The target was a DUF1272 domain-containing protein from Pseudomonadota.

Target sequence: MLELRPNCECCDADLPPASPAARICTFEHTFCADCADLRFGETCPDCGGGLVARPIRPDAQLHRYPASLRRVHRGHRYAPPPKPAPEPARWA

Starting minibinder: PSILEQLEILERKMIPLARALYQFVQRVPHPEARRLQAEHFRDVRRLRRIIRGMRAGRPYTARDERDFRRISVAYVRIHAAFARVLAAQ

A model of the two together, with the target as the first chain:
Amino acid sequence: MLELRPNCECCDADLPPASPAARICTFEHTFCADCADLRFGETCPDCGGGLVARPIRPDAQLHRYPASLRRVHRGHRYAPPPKPAPEPARWA
Amino acid sequence: PSILEQLEILERKMIPLARALYQFVQRVPHPEARRLQAEHFRDVRRLRRIIRGMRAGRPYTARDERDFRRISVAYVRIHAAFARVLAAQ
Repeated sequence: MLELRPNCECCDADLPPASPAARICTFEHTFCADCADLRFGETCPDCGGGLVARPIRPDAQLHRYPASLRRVHRGHRYAPPPKPAPEPARWA
Repeated sequence: PSILEQLEILERKMIPLARALYQFVQRVPHPEARRLQAEHFRDVRRLRRIIRGMRAGRPYTARDERDFRRISVAYVRIHAAFARVLAAQ
């Protein structure tokens, strides 16, 4: 079953199940659209495969089959950390 | 061009620089290049948030205008600073 992971492995941005910004590879490594577009060129840095938009699980199915709560942040693998904290999100 | 078109033009210019900075800092330990990369990445993310908001029907605000102007000026400075880093390699 497709694992819905809670965050971008590169920048730690939240990617809730309904987010249209989540991108995944065939191994379900998970990144935000910004990291995919601005860093990786839509190629997974871990497996070398393509990154695609993550399917959205309907709310009814989320109650039966919840998303993963396990955060994985591997920013150190992809570059020195970007600036701390995803400060900006509140007003866009 | 419309404001949205101007933002999109800047975004298209900024993306190759974002990737070049990322590729450089992956290979070369360089504190200034790392600072430039982090600043540029943050600026492109802010610009993309403005663009996505306008495409979704949100109005272009005075804060968006200030950020667009600031990002435009920073882009020129970061591009020139990175060119100097590359020339010194």

Every structure and every effect on binding described here was computed, not measured.

## Candidate 1

Ala18→Met in the binder's first helix and Phe41→Arg in its second made predicted affinity far lower. Ala18 had grazed target Leu38, while Phe41 had rested against target Leu38 and Arg39. No reliable bound arrangement emerged. Placing a positive charge beside Arg39 may have hurt, as may the added bulk at position 18.

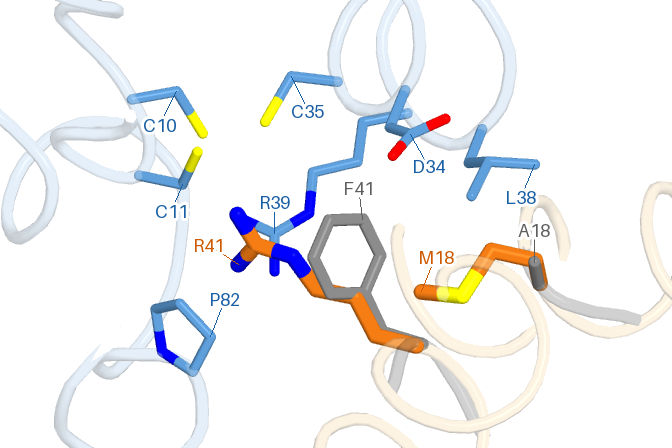
Phe41→Arg and Ala18→Met are overlaid on the earlier pose, with old side chains gray, new ones orange and target residues, including Leu38 and Arg39, blue. Throughout, dashed lines are the polar contacts of just the one model drawn; the discussion ignores those that don't recur across predictions.

## Candidate 2

With Arg19→Lys and Arg48→Met, predicted affinity fell sharply from that of the incumbent, still the starting design. Arg19 had hydrogen-bonded to the backbone of target Asp37, and Arg48 had formed salt bridges with target Asp34 and Asp37. The complex could not be modelled confidently, but lysine has less reach than arginine, and methionine cannot pair with an acid.

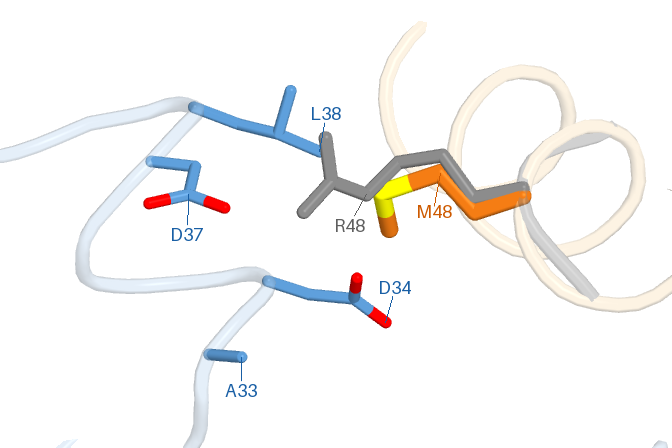
Arg48→Met is overlaid on the earlier pose beside target Asp34, Asp37 and Leu38.

## Candidate 3

Arg19→Ile with Phe41→Met was far inferior by the score. Both original side chains had leaned on target Leu38. The replacements were hydrophobic yet gave no dependable pose, suggesting that shape or hydrogen bonding mattered too.

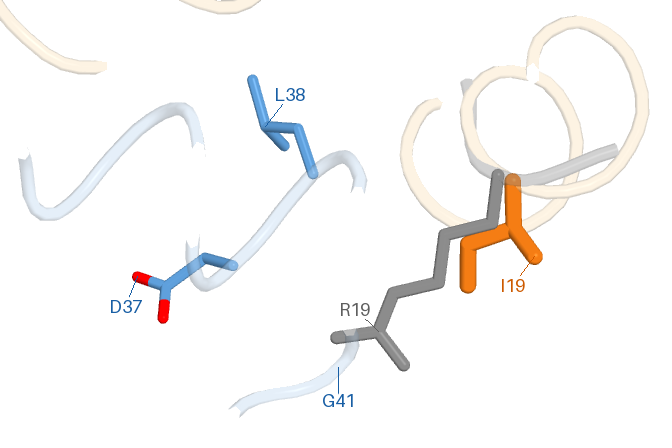
Arg19→Ile is overlaid on the earlier pose near target Asp37, Leu38 and Gly41.

## Candidate 4

Two second-helix swaps, Phe41→Lys and Arg46→Lys, greatly reduced predicted binding. Arg46 had made no lasting contact, so the likelier cause was trading the ring at 41 for a positive charge near target Arg39. The binder's placement was too uncertain to confirm this.

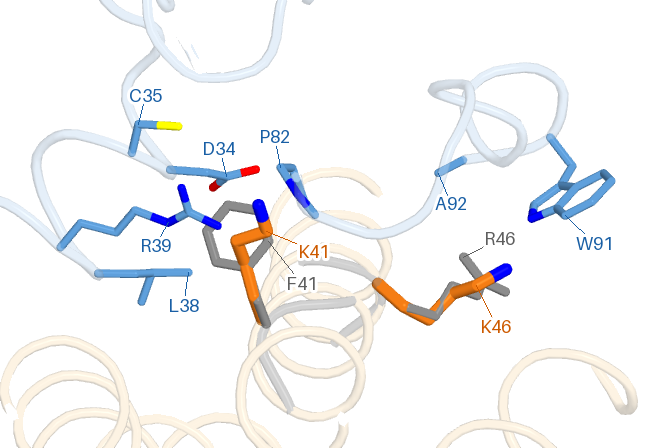
Phe41→Lys and Arg46→Lys are overlaid on the earlier pose with target Leu38, Arg39 and Trp91.

## Candidate 5

The candidate carrying Ala18→Gly and Arg48→Lys was predicted to bind much more weakly. It yielded no trustworthy pose. Lysine kept the charge that had suited target Asp34 and Asp37, whereas glycine removed a methyl group near target Leu38 and may have loosened the first helix.

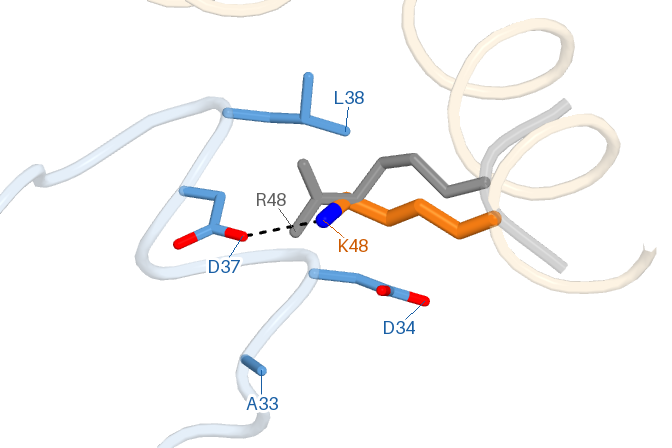
Arg48→Lys is shown with target Ala33, Asp34, Asp37 and Leu38.

## Candidate 6

Predicted affinity fell steeply after Phe41→Ile and Arg48→Gln. Isoleucine lacks the flat ring that had covered target Leu38 and Arg39, and neutral glutamine cannot form salt bridges with the target's aspartates. Either loss might explain why no convincing complex formed.

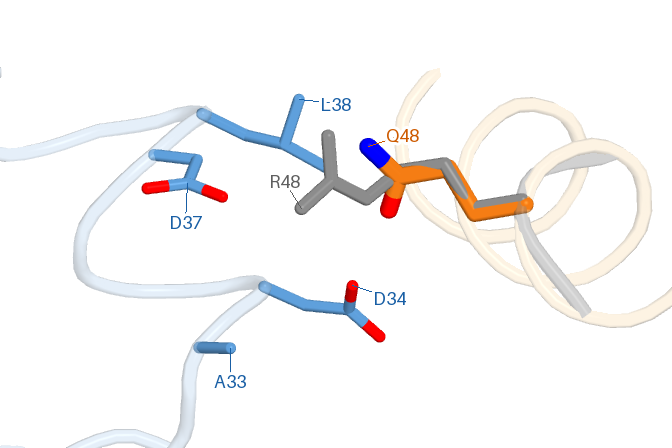
Arg48→Gln is overlaid on the earlier pose beside target Asp34 and Asp37.

## Candidate 7

The adjacent swaps Arg48→His and Arg49→Asp left predicted affinity far below the incumbent's. Of the two arginines, only Arg48 had steadily engaged the target. The new pose was unreliable, but a short, mostly neutral histidine and an added acid plausibly made this helix a poor match for target Asp34 and Asp37.

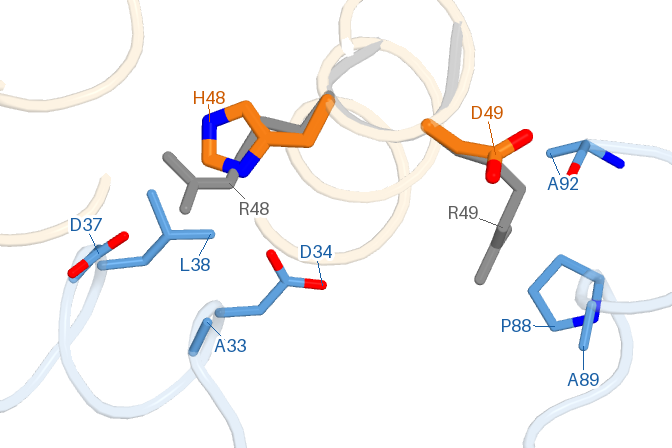
Arg48→His and Arg49→Asp are overlaid on the earlier pose with target Asp34, Asp37 and Pro88.

## Candidate 8

Combining Arg19→Tyr with Arg45→Lys severely reduced predicted binding. Arg45 had paired with target Asp34, as lysine could in principle, while a rigid tyrosine may have failed to reproduce Arg19's bond to the target backbone. Without a credible pose, the cause remained open.

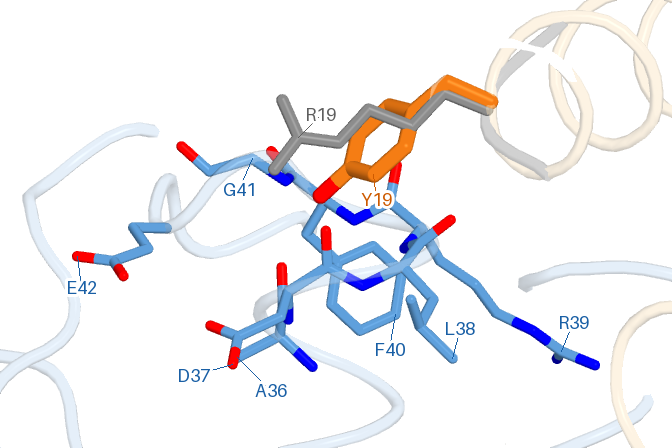
Arg19→Tyr is overlaid on the earlier pose beside target Ala36 through Glu42.

## Candidate 9

Arg19→Leu and Tyr22→Lys, both in the first helix, proved far inferior by the score. Tyr22 had spanned two target segments, touching Arg39, Phe40, Tyr78 and Ala79 and hydrogen-bonding to the Tyr78 backbone. The binder could no longer be placed reliably, perhaps because it had lost both that broad ring and Arg19's polar tip.

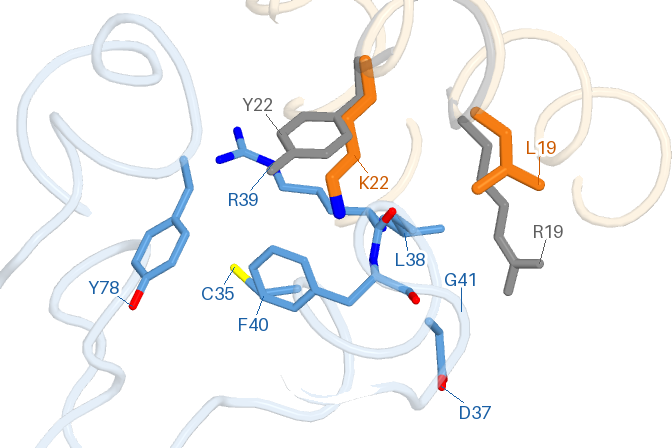
Tyr22→Lys and Arg19→Leu are overlaid on the earlier pose near target Asp37, Arg39, Phe40 and Tyr78.

## Candidate 10

Gln26→Arg and Arg49→Tyr left predicted binding essentially unchanged, and the incumbent stayed. Gln26 had hydrogen-bonded to the backbone of target Tyr78 and Ala79; arginine reached that of target Arg77 instead. Tyr49 only brushed target Pro88. Binder Tyr22 lost its backbone bond, while binder Phe41 and Arg45 picked up target Pro81 and Pro84, respectively, so gains and losses may have cancelled.

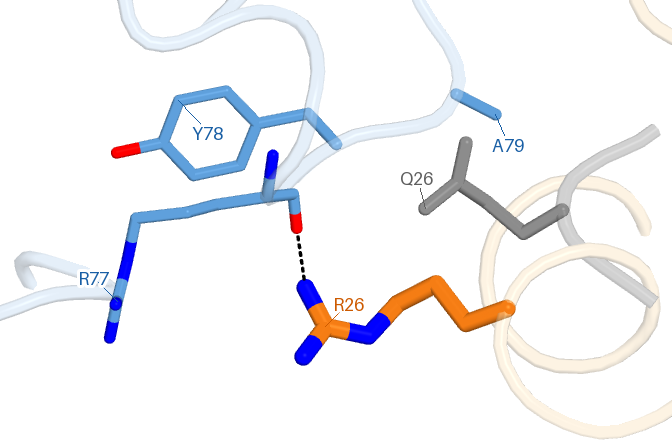
Gln26→Arg is shown with target Arg77, Tyr78 and Ala79.

## Candidate 11

With Ala18→Arg and Gln26→Phe, predicted affinity was much lower. Phenylalanine could not make glutamine's hydrogen bonds, and a long, charged arginine may have fitted badly beside target Leu38. No well-defined complex was available to separate these explanations.

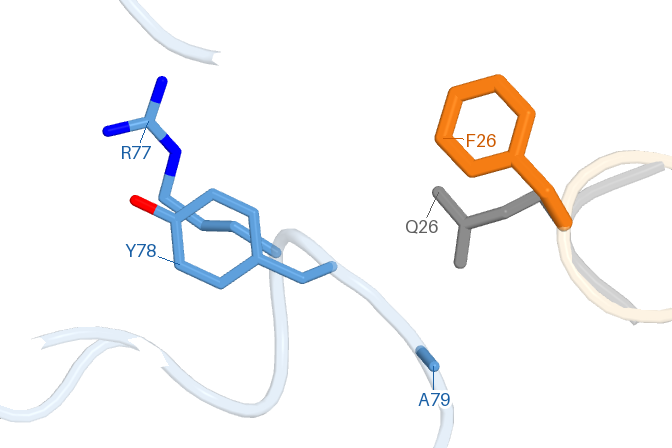
Gln26→Phe is overlaid on the earlier pose near target Arg77, Tyr78 and Ala79.

## Candidate 12

Arg48→Tyr and Arg63→Phe produced a large fall in predicted affinity. Arg63, in the third helix, had no persistent target partner. Although the new pose was uncertain, losing Arg48's salt bridges to target Asp34 and Asp37 seemed the likelier cause.

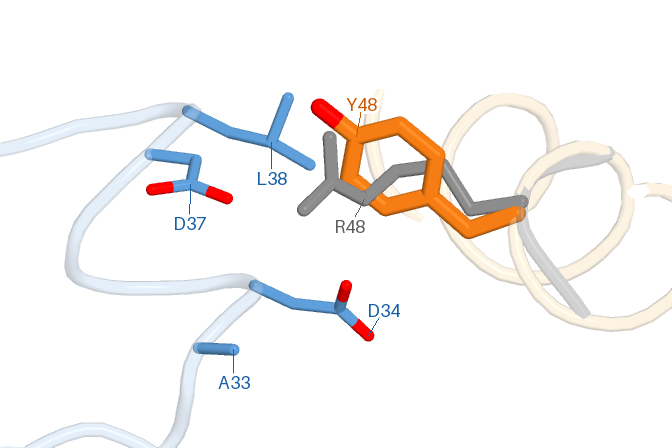
Arg48→Tyr is overlaid on the earlier pose beside target Asp34, Asp37 and Leu38.

## Candidate 13

Predicted binding was about the same after Gln26→Thr and Arg48→Lys, and neither swap was kept. Lys48 retained the salt bridges to target Asp34 and Asp37, while Thr26 gave up the backbone bonds and met target Pro80. The binder shifted, its Arg45 leaving Asp34 and its Glu11 approaching the like-charged Asp37. Lysine's tolerance here suggested, without proving, that Gly18 had been the problem in candidate 5.

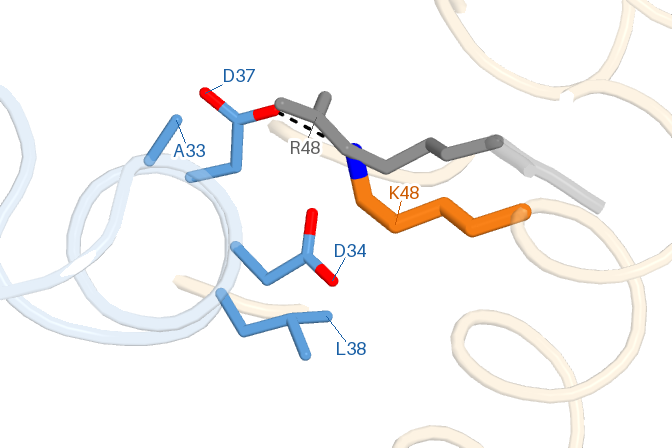
Arg48→Lys is shown beside target Asp34, Asp37 and Leu38.

## Candidate 14

With Gln26→Met and Phe41→Tyr, predicted affinity rose greatly, and this candidate became the incumbent. Met26 replaced glutamine's hydrogen bonds with packing across target Tyr78, Ala79 and Pro80, a largely nonpolar stretch that probably suited its flexible chain. Tyr41 preserved the ring's contacts with target Leu38 and Arg39. Binder Arg19 also reached target Gly41, and binder Arg34 bonded to the backbone of target Pro81. Neither swap was tested alone, so the credit belonged to the pair.

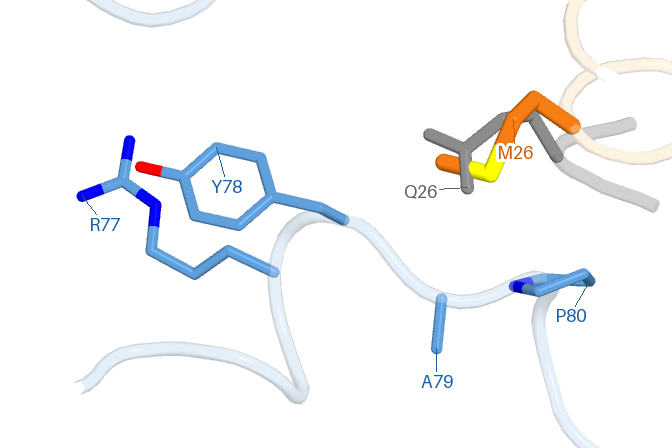
Gln26→Met is shown with target Arg77, Tyr78, Ala79 and Pro80.

## Candidate 15

Ala18→Leu with Tyr41→Glu was predicted to bind more weakly than the new incumbent and was dropped. Leu18 still touched target Leu38. Glu41 formed a salt bridge with target Arg39 but gave up the ring's packing, which may have been worth more. Binder Arg19 also lost packing against target Leu38 and Gly41, and binder Arg45 came near the like-charged Arg39.

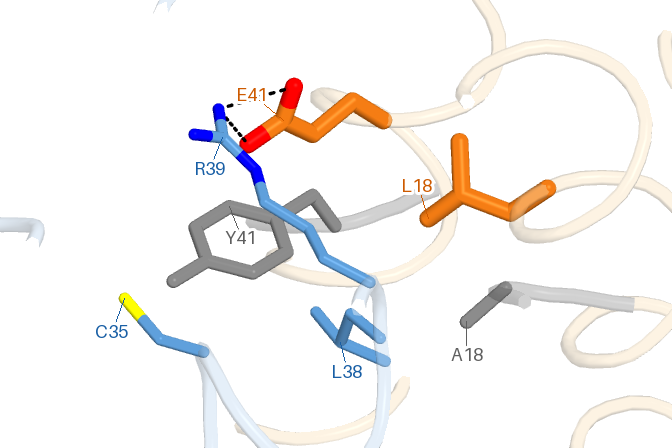
Tyr41→Glu and Ala18→Leu are shown with target Cys35, Leu38 and Arg39.

## Candidate 16

Met26→Tyr and Arg34→Tyr lowered predicted affinity, leaving the incumbent in place. Tyr26 bonded to the backbone of target Arg77 and touched target Ala79 and Pro81, but lost methionine's contacts with Tyr78 and Pro80. Tyr34 traded a bond to the Pro81 backbone for packing along target Pro82, Lys83 and Pro84. Contacts farther along this proline-rich tail apparently did not repay those losses.

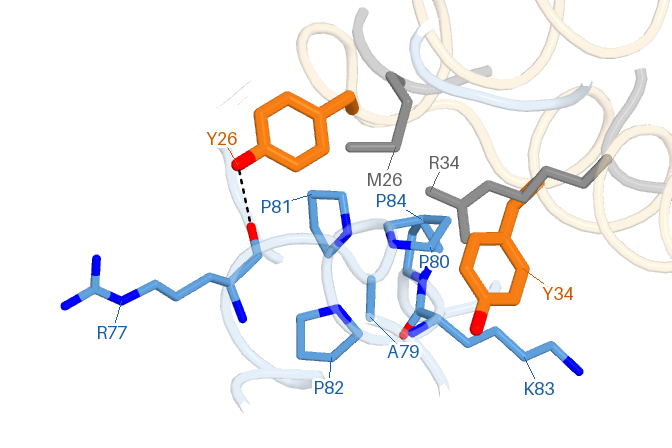
Met26→Tyr and Arg34→Tyr are shown with target Arg77 and Ala79 through Pro84.

## Candidate 17

Val44→Ala and Arg45→Gln improved predicted binding, and both swaps were kept. The smaller Ala44 still sat against target Leu38, while Gln45 surrendered the salt bridge to target Asp34 and merely skimmed Leu38. In the first helix, binder Arg12 gained a salt bridge with target Glu42, and binder Ile15 met target Gly41 and Glu42. Binder Ala18 and Arg19 left Leu38, and Arg19 lost its bond to the backbone of target Asp37. The local contacts did not explain the gain; smaller side chains may have let the binder settle differently.

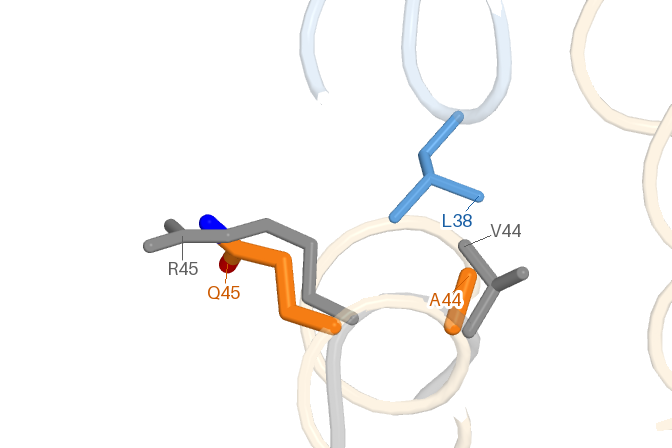
Val44→Ala and Arg45→Gln are shown near target Leu38, with the old binder overlaid on the new pose.

## What the predictions favored

The best design was candidate 17, far superior to the start by the score. It carried Gln26→Met, Phe41→Tyr, Val44→Ala and Arg45→Gln.

Final sequence: PSILEQLEILERKMIPLARALYQFVMRVPHPEARRLQAEHYRDAQRLRRIIRGMRAGRPYTARDERDFRRISVAYVRIHAAFARVLAAQ

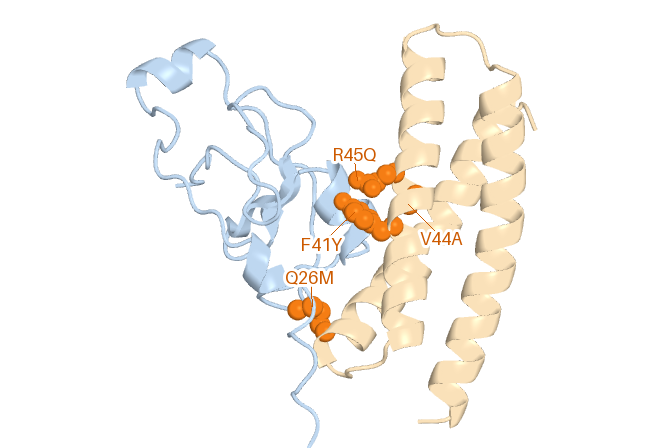
The whole final complex is shown with the target pale blue, the binder pale orange and side chains that differ from the start as orange spheres.

The predictions favored an aromatic and nonpolar center. Binder Tyr22 lay against target Arg39, Phe40 and Pro45 and bonded to the Tyr78 backbone. Binder Tyr41 covered target Leu38 and Arg39, hydrogen-bonding to the latter in the final model. Flexible Met26, alongside binder Val25 and Arg34, engaged the target stretch from Tyr78 to Pro81, and alanine sufficed at 44.

Around that center, they favored positive side chains facing the target's acids: binder Arg12 and Arg19 toward Glu42, Arg48 toward Asp34 and Asp37, and Arg52 toward Asp34. Lysine was tolerated at 48 in one pairing, and the charge at 45 was dispensable.

They disfavored candidates that removed the ring at 22 or 41, neutralized 48, or replaced Arg19 or Ala18, as well as the one with tyrosines at 26 and 34. Because every swap came with a partner, these preferences for individual positions remained inferences.